Side-chain replacements in a minibinder against arginyl-tRNA synthetase

The target was arginyl-tRNA synthetase from Flavobacteriia, and the sequence used may represent just one domain of it. All structures and outcomes described here were computed, and none was measured in an experiment.

Target sequence: MLYNVSYNDPETRRLIEKDVGKVLSLRQRWKLNGSGSPKLHIASSSIQIHNLLVVDNSLNVCNIELREKGIIVRFRSRLQTYALPIPYYKLNIYKGRAKEYSIYRDNYFIKVKANRKPIHDFFKKVSQLKGGAGFTYVDDL

Starting design, a minibinder of 91 residues: NEDLTEEERAENEAEAQRLAAQAFVLYMQFKNLFQAGGPDAGLDDLIMQMSNTARQIEDLINVQDHPDVKRLFDMMSRKWFAYRADKERRQ

Predicted starting complex, target first:
């Protein structure tokens, strides 16, 4: 579920594609004005991700890629790249009062700071792509 | 059909490379016209042609398995986003 994607292993790529679909076409990426998030600063995360981040003295950043059927959250640790694929049907996003988005897949979560308009615009795009089953939770609704 | 023979796959890859060469020509035409301050109608037409050619390539191969094609797609995307940003600034 949390994958090491540093080596572009075909089996790992196949498992991710089964879960979240293929890379978006060029036309889709242009229509969406890009398929990647801005740089996201991680405020907190579930234990498996947290343990990877603390051992590397990293900048605690991630980015999100849009796929056909979900998203991929990527971060680095010890010069390696890790990926958490999240299909839309398992994706839960909460917008917190502290200008944060919390992103869940089962027991995995990542909370990111959202102090810039491009970050909010990106998460609105994710909601639209999830298709009516998008953001089901907004803080104080 | 997804059950391609090795010969059919090789034919698709050859055609995709031919289309990639065409897409690179379109990219260069776009780049030169954009740098020259050319009209949006011409730039929009080249965008449509690049988009259509890219779709044909995507129908033949998995672009992620072809680093040269992926790089070309990234180059085209950077020019598209630069053009879009320029249009917004002018308006």

The starting design set its second and third helices against a helical stretch of the target bearing Leu26, Arg27 and Trp30. Binder residues Ile47, Met76, Trp80 and Phe81 gathered around target Trp30, and Ser77 hydrogen-bonded to it. The binder's Ala54 and Phe73 lay against target Leu26, while its Glu58 touched target Ser25 and hydrogen-bonded to the Leu26 backbone.

Target Arg27 formed hydrogen bonds with binder Ser51 and Asn52, with binder Arg55 nearby. On one side of this patch, binder Phe81 and Arg84 met the target loop containing Asn33. Elsewhere, a binder loop placed Gln64 against target Val23 and Asp65 in a salt bridge with target Arg13. Each variant was made from, and compared with, the best design up to that point, called the working design.

1. F81Q sent computed binding far down. In the binder's third helix, Phe81 had rested against target Trp30, Asn33 and Gly34, and with glutamine there the binder could not be placed reliably. A flexible, polar amide was probably a poor substitute for a broad ring spanning the tryptophan and the adjoining loop.

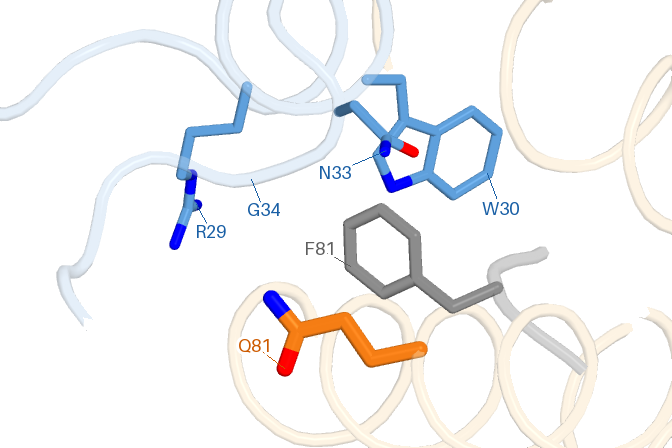
The F81Q replacement, with the old side chain in gray, the new one in orange, and target Arg29, Trp30, Asn33 and Gly34 in blue. The close-ups each come from a single predicted structure, whose polar contacts are dashed; the text follows the consensus of the predictions, so the two can differ.

2. With R84H, computed binding went down. Arg84, a turn farther along the same binder helix, had leaned on target Asn33. The variant's position on the target was uncertain, but histidine is shorter and mostly uncharged, so it may have lacked the reach or the polar interactions of arginine.

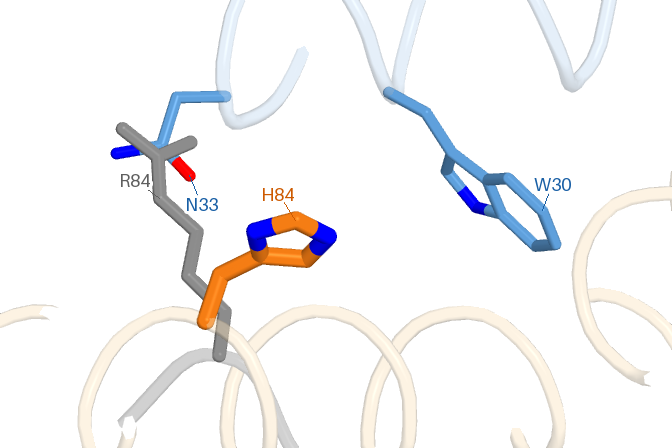
R84H beside target Trp30 and Asn33.

3. N52A left computed binding about the same. Alanine at this position in the binder's second helix made no consistent contact, and target Arg27 lost its hydrogen bonds to both Asn52 and Ser51 of the binder. Those bonds apparently contributed little on balance, perhaps because water can satisfy the same groups. The working design kept Asn52.

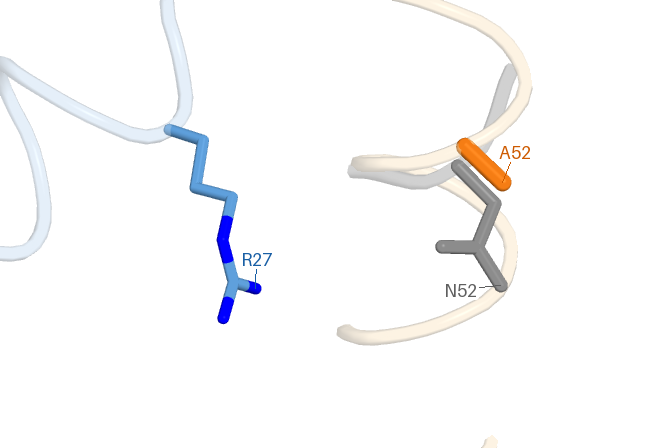
N52A beside target Arg27.

4. Computed binding went down with M76Q. Met76, in the binder's third helix, had been part of the cluster around target Trp30, and the variant yielded no dependable arrangement of the complex. Glutamine is close to methionine in size, which suggests that added polarity was the difficulty.

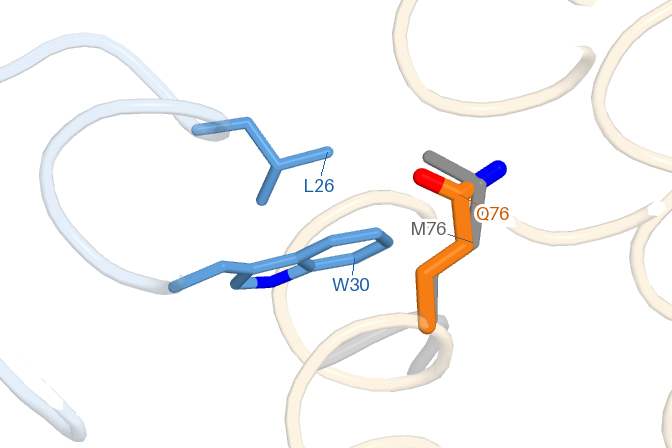
M76Q laid onto the earlier design's pose, with target Leu26 and Trp30.

5. The replacement N52Y lowered computed binding. It exchanged the binder's small hydrogen-bonding partner for target Arg27 for a large aromatic ring, whose contacts could not be assigned with confidence. Since alanine had been tolerated here, the bulk of tyrosine was a likelier cause than the missing asparagine.

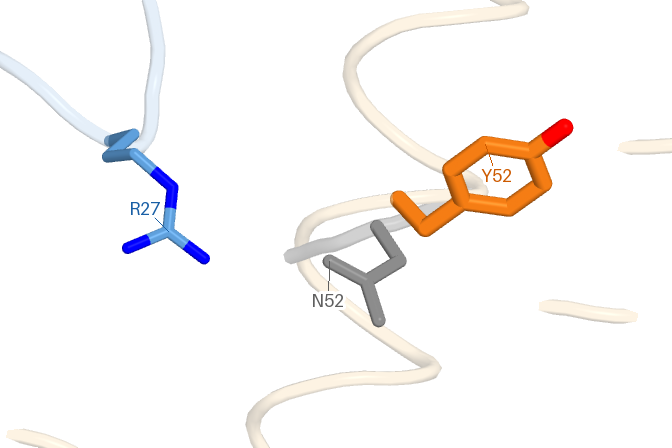
N52Y next to target Arg27.

6. R84Q brought computed binding down. Glutamine can still form hydrogen bonds, but no clear pose emerged to show whether it preserved the contact of binder Arg84 with target Asn33. Together with the histidine variant, this suggested that polarity alone was insufficient, and that arginine's length or charge mattered.

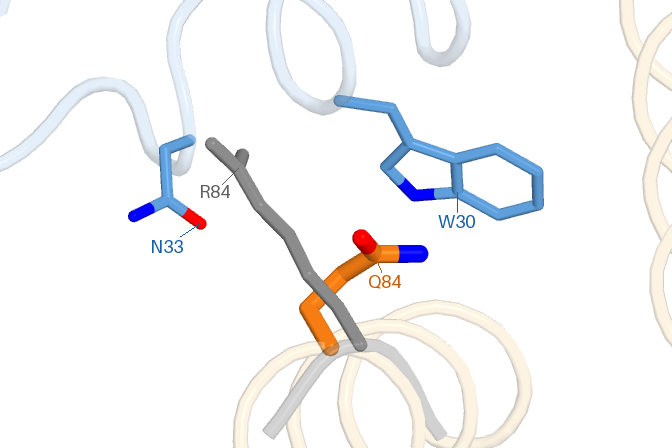
R84Q with target Trp30 and Asn33.

7. With S51D, computed binding fell steeply. Ser51, in the binder's second helix, had hydrogen-bonded to target Arg27, so aspartate might have offered a salt bridge, yet the predicted complex became unreliable. The position also lay near target Trp30, and drawing a charged group out of water beside that ring may have cost more than the arginine could repay.

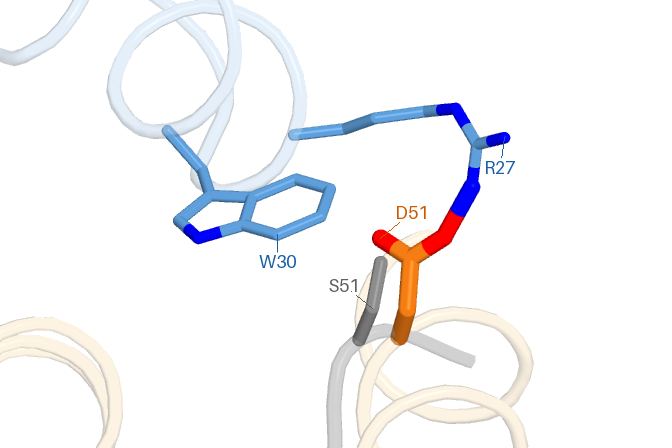
S51D near target Arg27 and Trp30.

8. D65L drove computed binding sharply down. Asp65, in the binder's loop, had paired with the positive charge of target Arg13. Leucine cannot make that salt bridge, and the variant had no well-defined placement. The charge pair plausibly anchored this part of the interface, although aspartate may also have supported the loop's shape.

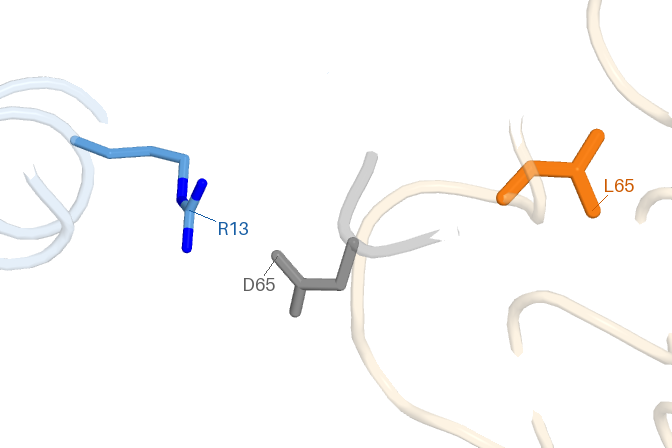
D65L laid onto the earlier design's pose, with target Arg13.

9. Computed binding dropped with R55W. In the binder's second helix, Arg55 had held a positive charge close to target Arg27, and tryptophan instead lay against that residue. Other contacts shifted too: binder Trp80 reached target Leu26, and binder Arg84 moved from target Asn33 to Trp30. Meanwhile binder Ala54 lost touch with target Leu26, and binder Ser77 lost its hydrogen bond to target Trp30. This rearrangement may have outweighed any relief from charge repulsion.

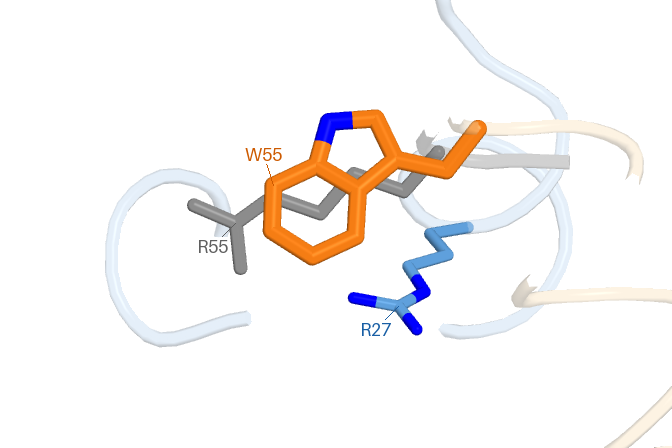
R55W alongside target Arg27.

10. D74L took computed binding a long way down. Asp74, in the binder's third helix, had only grazed target Arg29, and the leucine variant gave no trustworthy pose. So slight a contact did not explain so large a loss, though longer-range attraction to the arginine was one possibility.

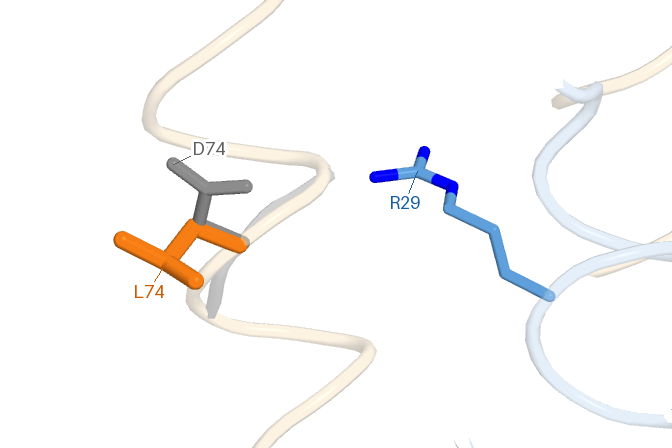
D74L laid onto the earlier design's pose, with target Arg29.

11. With W80M, computed binding went up. Methionine in the binder's third helix kept the contact that Trp80 had made with target Trp30. Binder Asn62 gained a hydrogen bond to target Glu17, and binder Arg84 shifted from target Asn33 to Trp30. In exchange, binder Phe73 left target Leu26, and binder Ser77 gave up its hydrogen bond to target Trp30. A slimmer, flexible side chain may have let the surfaces settle together more comfortably. This variant became the working design.

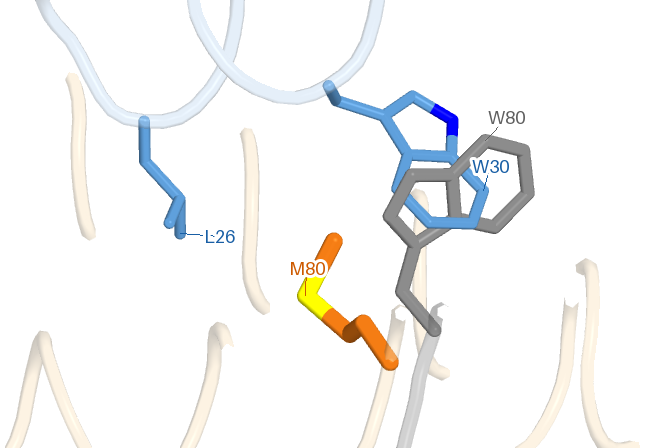
W80M with target Leu26 and Trp30.

12. I47W moved computed binding down. Like the isoleucine it replaced in the binder's second helix, tryptophan lay against target Trp30, and binder Gln64 even added a contact with target Arg13 and a hydrogen bond to target Arg67. These contacts did not account for the decline, although the large ring may have fitted awkwardly.

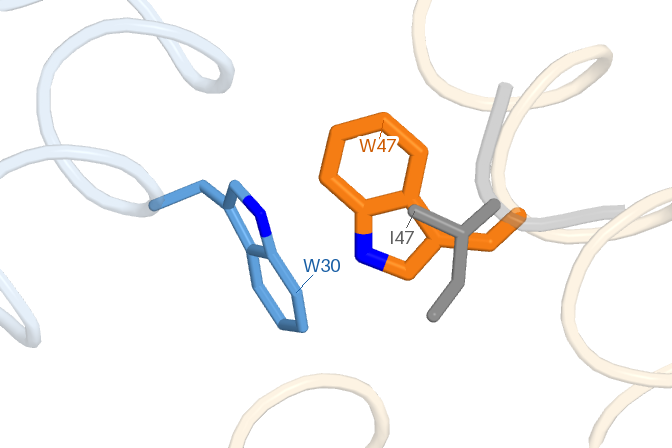
I47W beside target Trp30.

13. Computed binding went far down with I47V. Valine is only one carbon smaller than the binder isoleucine that had touched target Trp30, yet the complex no longer had a convincing arrangement. With both a larger and a smaller residue faring worse, the position seemed to need a particular shape as well as a nonpolar surface. Ile47 stayed.

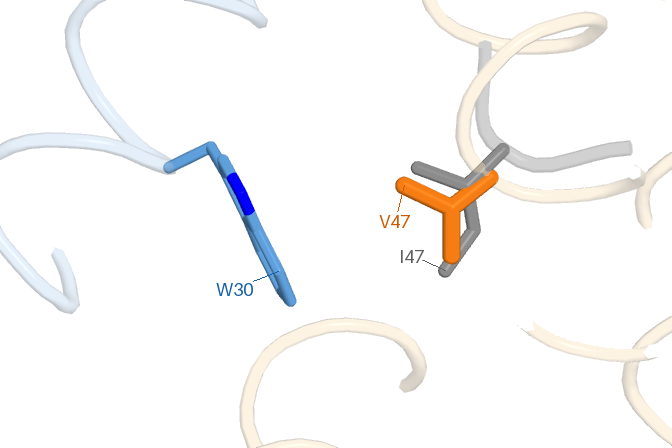
I47V next to target Trp30.

14. S77E raised computed binding. In the working design, Ser77 of the binder's third helix had merely brushed target Leu26. The longer glutamate lay against target Leu26 and Arg29 and formed a salt bridge with the arginine. Its carbon chain and charged tip probably suited this boundary between nonpolar and positive surface. S77E was carried forward alongside W80M.

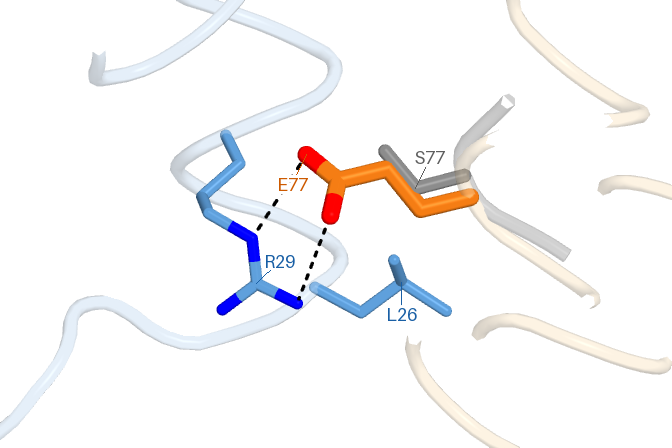
S77E with target Leu26 and Arg29.

15. R84V pushed computed binding steeply down. By this stage, binder Arg84 had been resting on target Trp30 and hydrogen-bonding both to that residue's backbone and to target Asn33. Valine's short side chain cannot make such bonds, and the variant's pose was uncertain. As with histidine and glutamine, the loss of a long chain with a charged, hydrogen-donating tip was a likely cause.

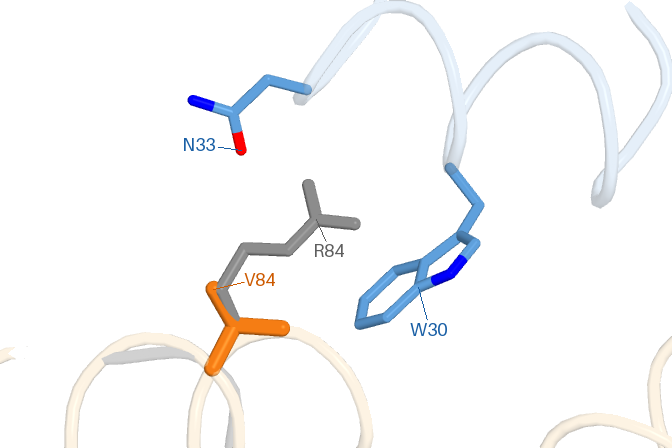
R84V laid onto the earlier design's pose, with target Trp30 and Asn33.

16. Computed binding rose with S51L. Binder Ser51 had hydrogen-bonded to target Arg27, whereas leucine nestled against target Leu26, Arg27 and Trp30. Binder Phe73 also regained its contact with target Leu26. Taken with the aspartate variant, this suggested a largely nonpolar site, where filling space was worth more than a polar bond. The working design took on S51L.

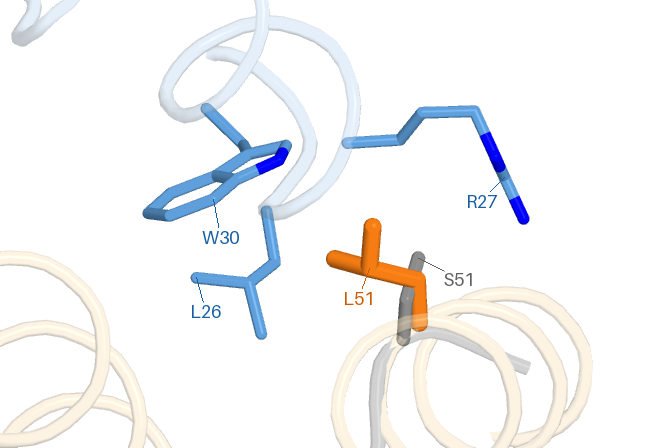
S51L among target Leu26, Arg27 and Trp30.

The best design overall was S51L+S77E+W80M, whose computed binding was far above that of the starting design and whose interface was predicted with confidence.

Final sequence: NEDLTEEERAENEAEAQRLAAQAFVLYMQFKNLFQAGGPDAGLDDLIMQMLNTARQIEDLINVQDHPDVKRLFDMMERKMFAYRADKERRQ

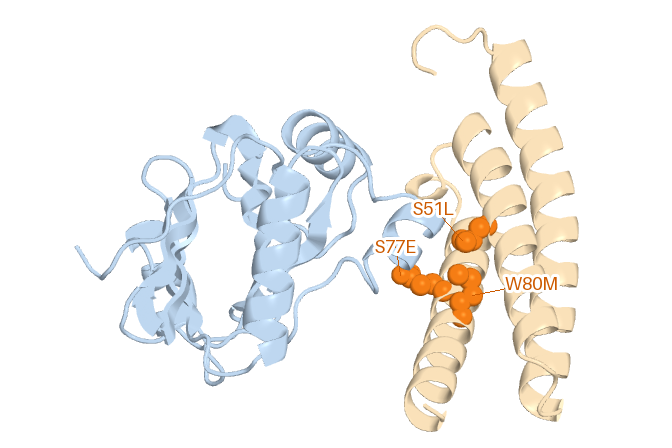
The whole final complex, with the target in pale blue, the binder in pale orange, and the side chains changed by S51L+S77E+W80M as orange spheres.

Against this target, the predictions favored a closely fitted nonpolar surface around target Leu26 and Trp30. On the binder, that meant isoleucine at 47, leucine at 51, flexible methionines at 76 and 80, and the aromatic ring of Phe81. Binder Ala54, Glu58 and Phe73 also met target Leu26, but they were never varied, so their preferences remained untested.

Around that core, the predictions favored acidic binder residues facing target arginines: Asp65 with Arg13, Glu77 with Arg29, and Asp74, whose role was less clear. Binder position 84 did best with arginine, which could reach the target's Trp30 backbone and Asn33, while position 52 accepted either asparagine or alanine.

The predictions disfavored glutamine at binder positions 76 and 81, aspartate at 51, large rings at 47, 52 and 55, shorter side chains at 47 and 84, and leucine in place of the aspartates at 65 and 74.